Q: The target is Hcp, a secreted protein of the bacterial type VI secretion system.

Target sequence: MALTGYLKVVGKNQGEIQGDCKQSGRENLIVVYEVDHSVEVPRDPHTGMPTGQRIHLPLKITKHLDQASPKLNQACTSGEQLSEVTLQFYRINEKGQEEHYYTIKLENAIIVKTRCYKPLTFLEENKPYKDMEEIFFSYEKIIWTYEPDGVEAEDSWLAPKSA

Starting minibinder: GGEEVDDEEFERLFRRVVFRLLRRFRRRVEEAIDEERLDTLLFMIRYLYVIIRNRYRDLSIEELEEVIEDNLERYLRVLLRRR

Predicted complex (target, then binder):
């Protein structure tokens, strides 16, 4: 079973946008229940050959409502540029301890969509849900890091004017 | 020029380039794009608006138009290929 993730967001106007995480070592980070992200290479359906450069889709996270929620919504509506977006993934290691093993960082990101939802409260299957929201980030550069071996890669898609 | 383009001028320029490119690709958009790709396109248009405005404040109108068009057209050609 995958563990929750933890997200740090720093806005150029609002500064750090803190969540409600209480765990020691992760205080005030935003607790994340789902990360959904894709980088796609378009292909010719007849030949399977690439037909263009890769496309970076927005990175979606799912979280419960917390103190970060109003500020994330303001960042979305204002188009605030984010100076840091750092997403930490945890797993249980062979010693039974939580281990930060994977990191996604986004550079020059903005929040392009927020979606708030309260599942139908009278349905039994929805009782485990908190009030939820989805946050979508678009970005120029992404950095993936596998922490145990320090293996890191990055990609940047927006060409500067002089390039 | 040499003078900084103001926000109203940039917005008019950006909208002009976006509509010009969407008209140029209109048939492909109507035939090839689905709801998911349309959402992705709109998110990218919003992203380009914010980032280009903030990063390139000192460019002339002609230079800004080129930057907007180059990035958006490249993205449209990739996004709108048939599947």
């Amino acid at each position: 079973m995958a563990l929750t993730g933890y997200l740090k967001v720093v806005g150029k106007n609002q500064g750090e946008i803190q969540g409600d995480c209480k765990q020691s070592g992760r205080e005030n980070l935003i607790v994340v229940y789902e990360v959904d992200h894709s980088v796609e290479v378009p292909r010719d359906p007849h030949t399977g050959m690439p037909t263009g450069q890769r496309i970076h889709l927005p990175l979606k996270i799912t979280k419960h409502l917390d103190q970060a929620s109003p500020k994330l919504n303001q960042a979305c509506t204002s188009g605030e540029q984010l100076s840091e977006v750092t997403l930490q993934f945890y797993r249980i290691n062979e010693k039974g301890q939580e281990e930060h093993y994977y990191t996604i960082k986004l550079e020059n990101a903005i929040i392009v969509k927020t979606r708030c939802y309260k599942p139908l409260t009278f349905l039994e299957e929805n009782k485990p849900y908190k009030d939820m929201e989805e946050i979508f980030f678009s970005y120029e550069k992404i950095i993936w890091t596998y922490e145990p071996d320090g293996v890191e890669a990055e990609d940047s898609w927006l060409a500067p004017k002089s390039a | 020029g040499g003078e900084e383009v103001d926000d109203e001028e940039f917005e008019r320029l950006f909208r002009r380039v976006v509509f010009r490119l969407l008209r140029r690709f209109r048939r492909r958009v109507e035939e090839a794009i689905d709801e998911e790709r349309l959402d992705t396109l709109l998110f990218m248009i919003r992203y380009l608006y914010v980032i280009i405005r903030n990063r390139y404040r000192d460019l002339s109108i002609e230079e800004l138009e080129e930057v907007i068009e180059d990035n958006l057209e490249r993205y449209l050609r990739v996004l709108l290929r048939r599947r």

A: All structures and effects on binding here are computed, not measured, and reflect how a structure prediction model judges the interface.

Q: What happens when the binder takes Tyr47Arg in its second helix and Tyr75Lys in its third?

A: Predicted binding is reduced. Two aromatic rings give way to flexible, positively charged side chains. Neither the starting design nor this variant has a reliable placement on the target, so contacts cannot explain the decline.

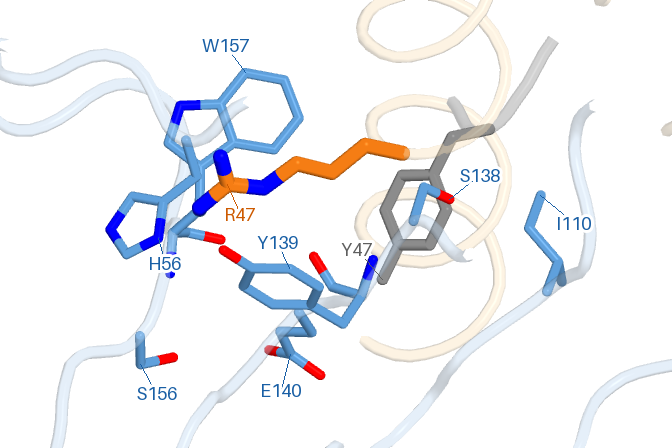
Tyr47Arg near target Ile110, Tyr139 and Trp157, with the old side chain in gray, the new one in orange and target residues in blue. Dashes in these pictures mark polar contacts in a single prediction; the text follows the consensus of the predictions, so the two can differ.

Q: And Tyr75Arg alone?

A: It is predicted to weaken binding. The placement remains uncertain, but this time the loss belongs to binder position 75, where arginine is a poorer choice than tyrosine.

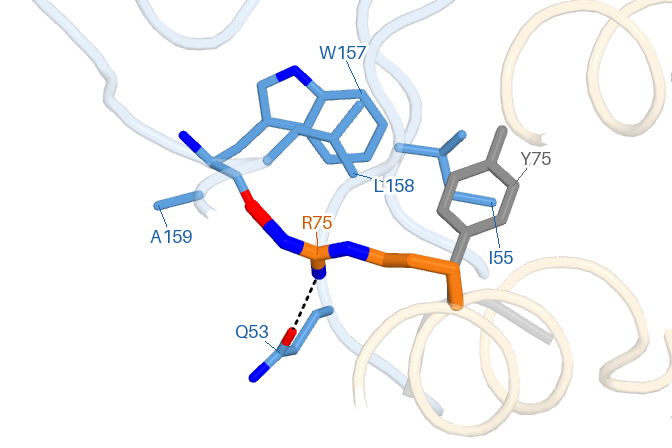
Tyr75Arg with target Gln53, Ile55 and Trp157.

Q: What about Phe43Ala, in the second helix?

A: Predicted binding is essentially unchanged, and the starting design stays the working design. With neither version docked convincingly, losing the ring says little about what this position could do in a settled interface.

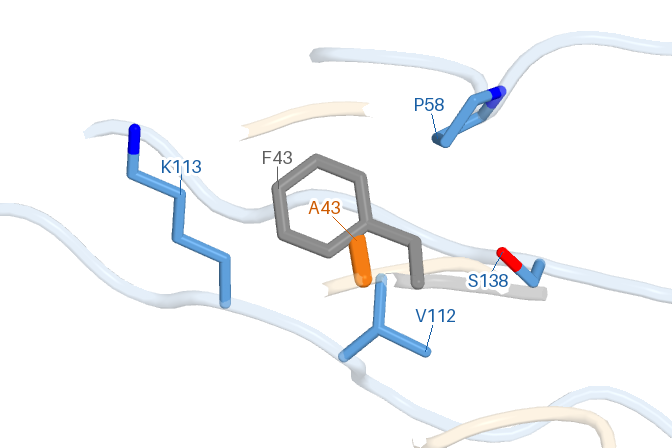
Phe43Ala with target Pro58, Val112 and Lys113.

Q: How does Tyr75Ala fare?

A: Computed binding goes down. There are no dependable contacts to compare, but since both a small side chain and a long charged one fall short, something about the tyrosine itself, perhaps its ring, seems useful.

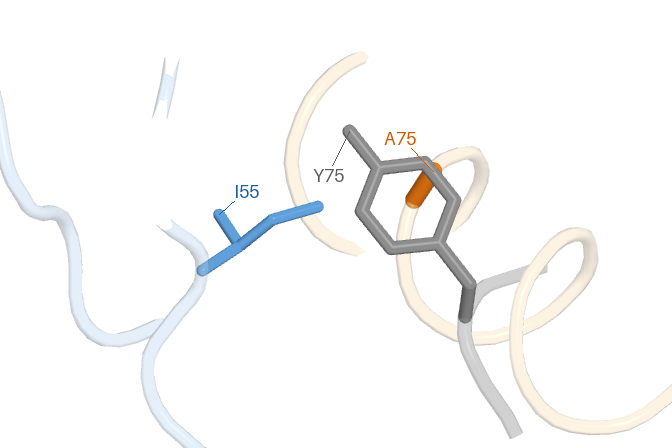
Tyr75Ala beside target Ile55.

Q: What does Arg46Gln do in the second helix?

A: The mutation is predicted to be damaging. Glutamine can still form hydrogen bonds, but it is shorter and uncharged. The binding geometry is too uncertain to show which difference matters.

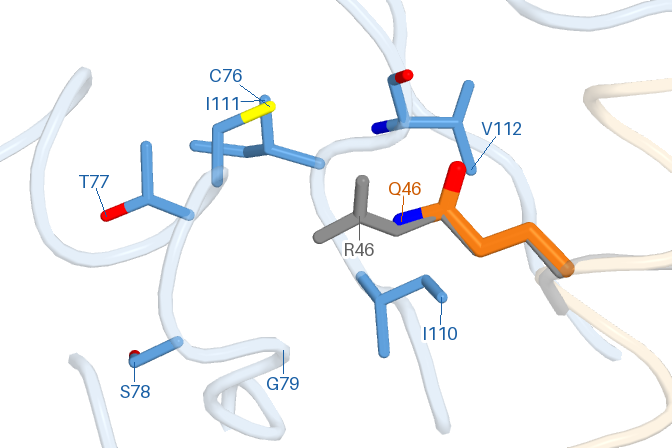
Arg46Gln with target Gly79, Ile110 and Val112.

Q: Suppose Leu48Met in the second helix is paired with Glu63Tyr in the third.

A: The modelled interface deteriorates. One mutation makes a hydrophobic side chain more flexible, and the other replaces an acid with a ring. The binder still has no clear position on the target, and either could be responsible.

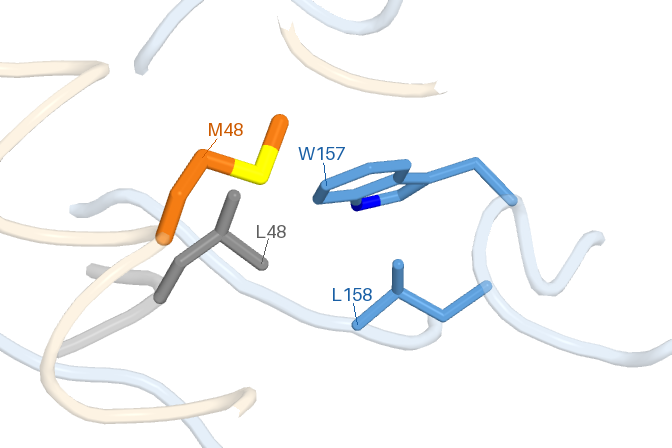
Leu48Met with target Trp157 and Leu158.

Q: What about Tyr56Met, in the loop after the second helix, with Arg81Ser in the third helix?

A: The pair is predicted to be tolerated, with no real gain, so it is not kept. It removes a ring and a positive charge from a binder whose placement is unresolved both before and after.

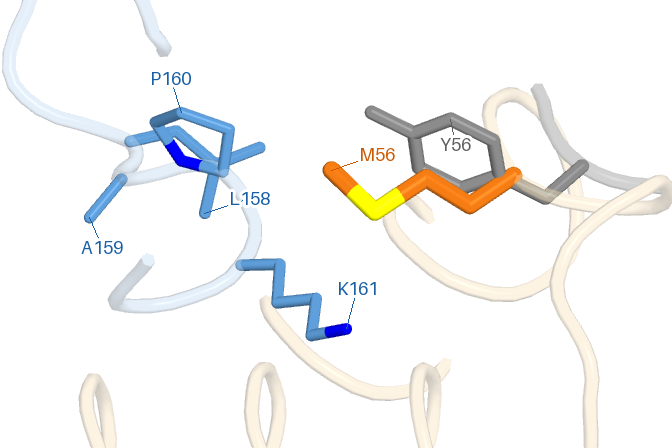
Tyr56Met with target Leu158, Pro160 and Lys161.

Q: What comes of Leu21Val, Arg55Lys and Val78Ala, one in each helix?

A: Predicted binding is improved, and this variant becomes the working design. The binder now settles into a definite position. Its Lys55 forms a salt bridge with target Glu140, and its Ala78 rests against target Ile55, while its Val21 makes no consistent contact with the target.

The shorter side chains at binder positions 55 and 78 may let the helices sit closer. The mutations arrive together, though, so none can be credited individually.

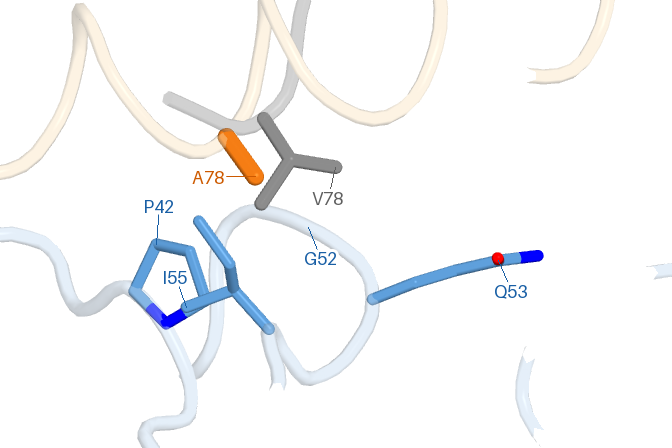
Val78Ala with target Pro42, Gln53 and Ile55.

Q: From there, what do Lys55Met and Ala78Tyr do?

A: Computed binding drops sharply. The working design has binder Lys55 paired with target Glu140 and binder Ala78 against target Ile55, whereas the variant no longer docks reliably. Methionine cannot make the salt bridge, and tyrosine may be too large for a spot that accommodates a methyl group. Either or both could explain the loss.

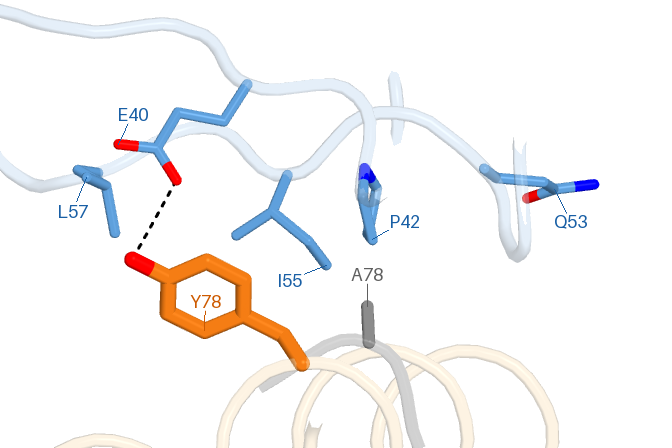
Ala78Tyr with target Pro42, Ile55 and Leu57.

Q: How about Leu59Tyr, in the loop between the second and third helices?

A: It is predicted to strengthen binding and is carried forward. The leucine has no lasting contact with the target, but the tyrosine lies against target Lys161. Binder Glu66 also gains hydrogen bonds to target Ser162, including its backbone, and binder Val67 meets target Pro160. An aromatic face suits the long hydrocarbon stem of a lysine, and this contact may help hold the target's C-terminal tail along the binder.

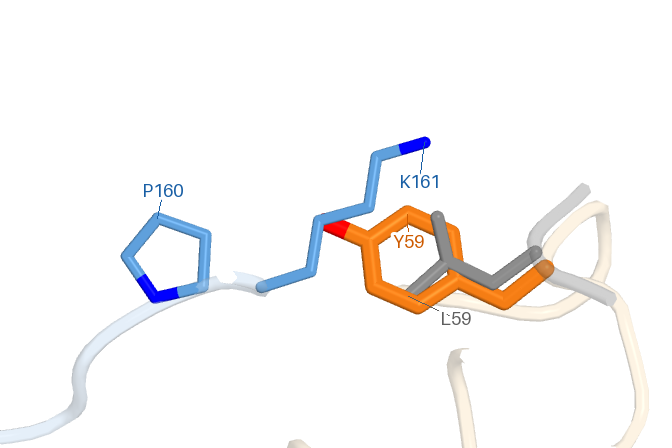
Leu59Tyr with target Pro160 and Lys161.

Q: What is the effect of Val67Ile, in the third helix?

A: Predicted binding is reduced. The valine nestles against target Pro160 and Lys161, while the isoleucine only grazes them and Ala159. Binder Tyr59 loses its contact with target Lys161, and binder Glu66 its hydrogen bond to the backbone of target Ser162. The fit appears close enough that an extra methylene group displaces the tail.

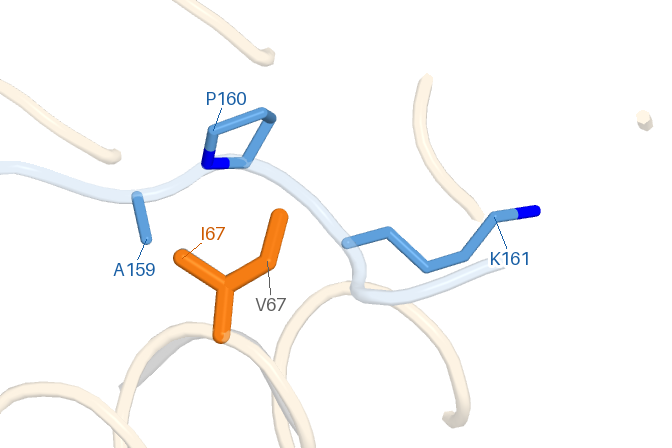
Val67Ile with target Ala159, Pro160 and Lys161.

Q: And Thr40Tyr in the second helix, together with Asp70Glu in the third?

A: The modelled interface improves, and both mutations enter the working design. Binder Thr40 only brushes target Leu57 and Pro58, whereas tyrosine makes full contact with this hydrophobic pair. Binder Asp70 scarcely reaches target Ser162, and the longer glutamate hydrogen bonds to it.

Binder Phe43 also gains contact with target Pro58, although binder Tyr75 gives up a hydrogen bond to the backbone of target His56. Greater reach plausibly helps at both mutated sites, but their shares cannot be separated.

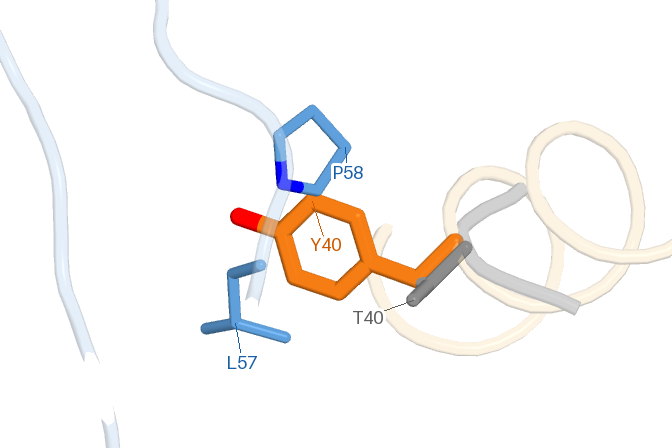
Thr40Tyr with target Leu57 and Pro58.

Q: What happens with Asn54Phe, Tyr56Arg and Arg81Phe combined?

A: They are predicted to be severely damaging. At the end of the binder's second helix, Phe54 still touches target Gln81 but cannot form the hydrogen bond that asparagine makes. In the binder's loop, Arg56 loses the tyrosine's contact with target Pro160. Binder position 81 is marginal either way, skimming target Arg43 and Thr51 as arginine and only Arg43 as phenylalanine.

Binder Ile52 and Tyr59 gain contacts with target Leu158 and Pro160, respectively. However, binder Glu63 loses its salt bridge to target Lys161, and binder Glu66 its hydrogen bonds to target Ser162. A loosened hold on the tail is a plausible cause, though no single mutation can be blamed.

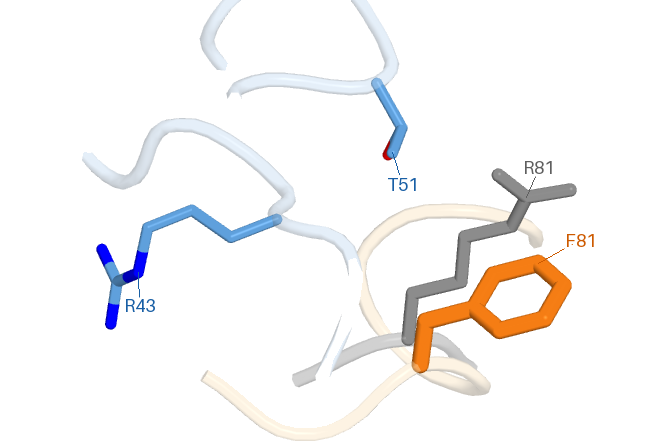
Arg81Phe with target Arg43 and Thr51.

Q: What do Phe43Met and Tyr49Arg do, both in the second helix?

A: The pair is predicted to be advantageous and joins the working design. Binder Met43 keeps the phenylalanine's contacts with target Pro58, Val112 and Lys113 and also reaches Phe136, perhaps because a flexible chain follows this surface better than a rigid ring. Binder Asp39 gains a salt bridge with target Lys113, and binder Tyr56 now touches target Leu158. Binder position 49 has no regular target contact with either side chain, but an indirect contribution from it remains possible.

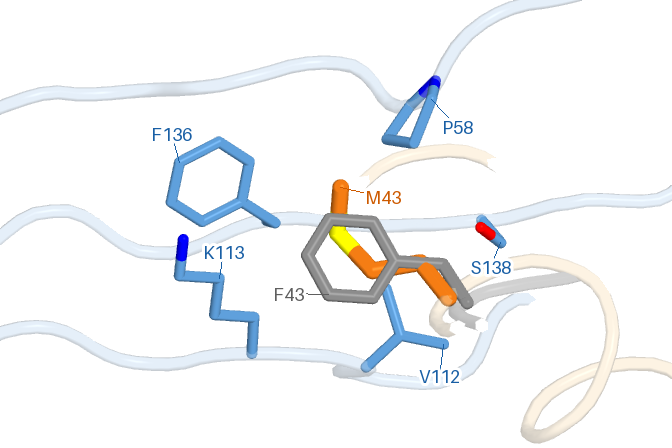
Phe43Met with target Pro58, Val112, Lys113 and Phe136.

Q: How does the design respond to Lys55Phe with Arg74Ala, the latter in the third helix?

A: Predicted binding is greatly reduced. In the working design, binder Lys55 pairs with target Glu140, and binder Arg74 lies along target Gln53 and hydrogen bonds to it. Neither replacement side chain can make those polar interactions, and the variant's placement becomes unreliable.

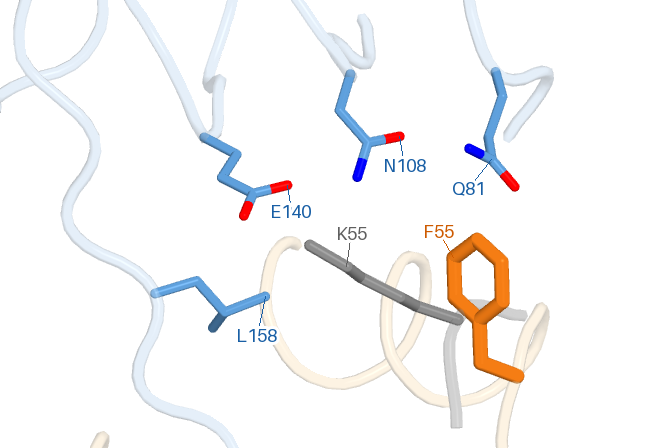
Lys55Phe, with the variant laid onto the earlier design's pose, near target Gln81, Asn108 and Glu140.

Q: What about Lys55Ala with Glu70Ala?

A: Computed binding goes down steeply. Binder Ala55 loses the salt bridge to target Glu140. Binder Glu70, which in the current working design only skims target Ala159, Pro160 and Ser162, becomes an alanine with no stable contact. Also lost are the links from binder Asn54 to target Gln81, binder Glu66 to the backbone of target Ser162, and binder Val67 to target Pro160.

Every variant that replaces binder Lys55 with an uncharged residue fares far worse, which suggests the salt bridge is an anchor, although each also carries another mutation.

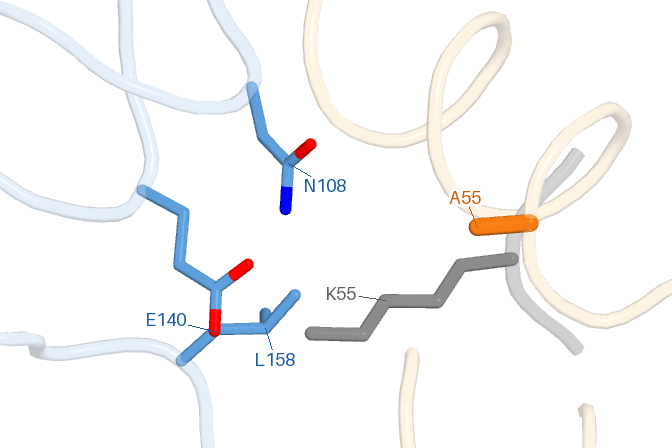
Lys55Ala with target Asn108, Glu140 and Leu158.

Q: What follows from Glu70Arg, with Arg82Gln near the binder's C-terminus?

A: Predicted binding is about the same, so the working design stays as it is. Where glutamate makes only glancing contact, binder Arg70 hydrogen bonds to target Ser162 and the backbone of Pro160. Binder Gln82 gives up the arginine's salt bridge with target Glu40 and touches target Pro45 instead. Meanwhile, binder Arg37 takes up a salt bridge with target Glu40, and binder Glu66 meets target Lys161. The gains and losses may simply balance.

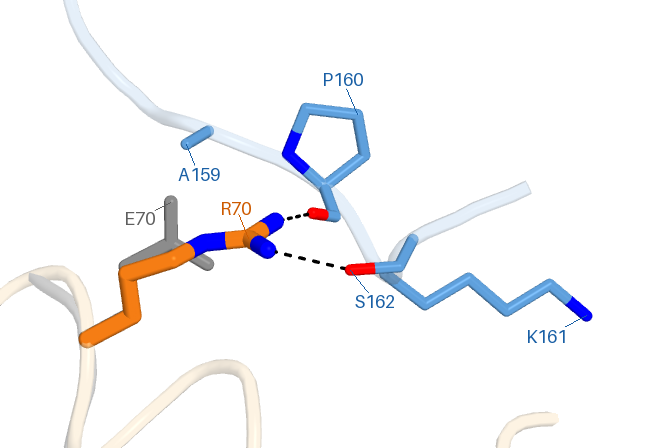
Glu70Arg with target Pro160, Lys161 and Ser162.

Q: And Arg74Tyr, with Arg83Phe at the binder's tip?

A: The modelled interface deteriorates. Binder Tyr74 still touches target Gln53 and adds Trp157, but trades the hydrogen bond to Gln53 for one to the backbone of target Arg54. Binder position 83 stays out of regular contact.

Binder Leu79 gains contact with target Ile55, while binder Asp39 stops resting against target Lys113, binder Leu48 leaves target Trp157, and binder Tyr59 loses a hydrogen bond to the backbone of target Lys161. The new ring may shift the binder at the expense of these contacts, though its effect is not isolated.

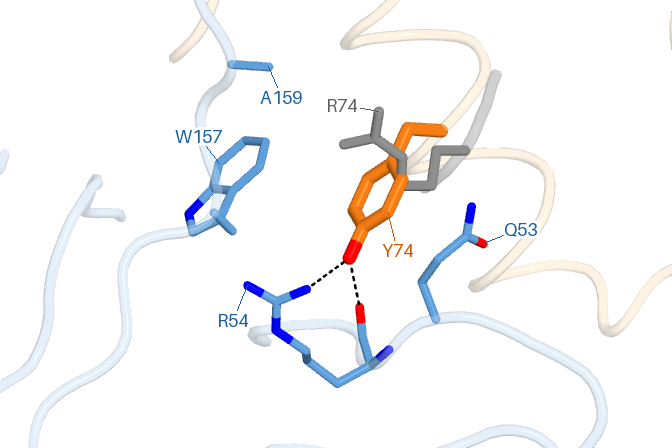
Arg74Tyr with target Gln53, Arg54 and Trp157.

Q: Which design is best overall?

A: It is the working design carrying Leu21Val, Thr40Tyr, Phe43Met, Tyr49Arg, Arg55Lys, Leu59Tyr, Asp70Glu and Val78Ala. Its predicted binding is greatly improved over the start, and its interface is modelled with confidence.

Final sequence: GGEEVDDEEFERLFRRVVFRVLRRFRRRVEEAIDEERLDYLLMMIRYLRVIIRNKYRDYSIEELEEVIEENLERYLRALLRRR

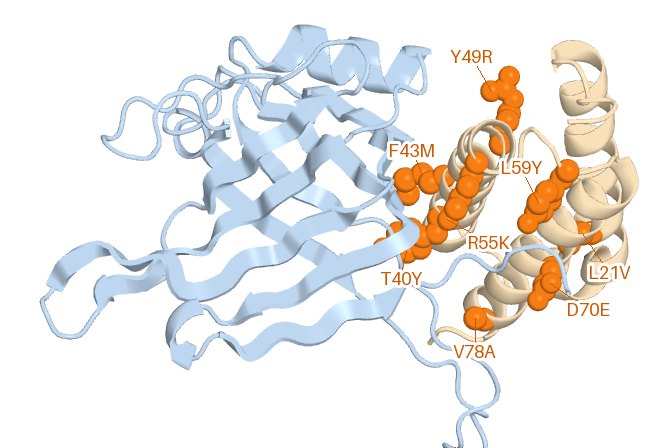
The whole final complex, with the target in pale blue, the binder in pale orange and side chains that differ from the start as orange spheres.

Q: What does this target want from a binder?

A: The predictions favor a second helix with a hydrophobic and aromatic face. Binder Tyr40 and Met43 cover the patch around target Pro58, and binder Met44 and Leu48 meet target Trp157. Binder Tyr47 lies against target Ile110, Tyr139 and Trp157 while hydrogen bonding to the backbone of Asn108 and Glu140, and binder Val50 and Ile51 also meet target Ile110.

Polar partners border that face: binder Asp39 with target Lys113, binder Arg46 with the backbone of target Val112, binder Asn54 with target Gln81, and binder Lys55 with target Glu140. Charge alone may not suffice at binder position 55, since the designs with arginine there never dock reliably.

For the target's tail, from Trp157 to Ser162, the predictions favor binder tyrosines at 56 and 59, glutamates at 63 and 66, a compact valine at 67 and a backbone-bonding asparagine at 71. Further along the third helix, they favor Arg74 beside target Gln53, and Tyr75 and a small Ala78 against target Ile55.

Among single mutations, they argue against isoleucine at binder position 67, glutamine at 46, and arginine or alanine at 75. Less certainly, because the evidence comes from combined mutations, they argue against removing the charge at 55, adding bulk at 78, and replacing the hydrogen-bonding side chains at 54 and 74.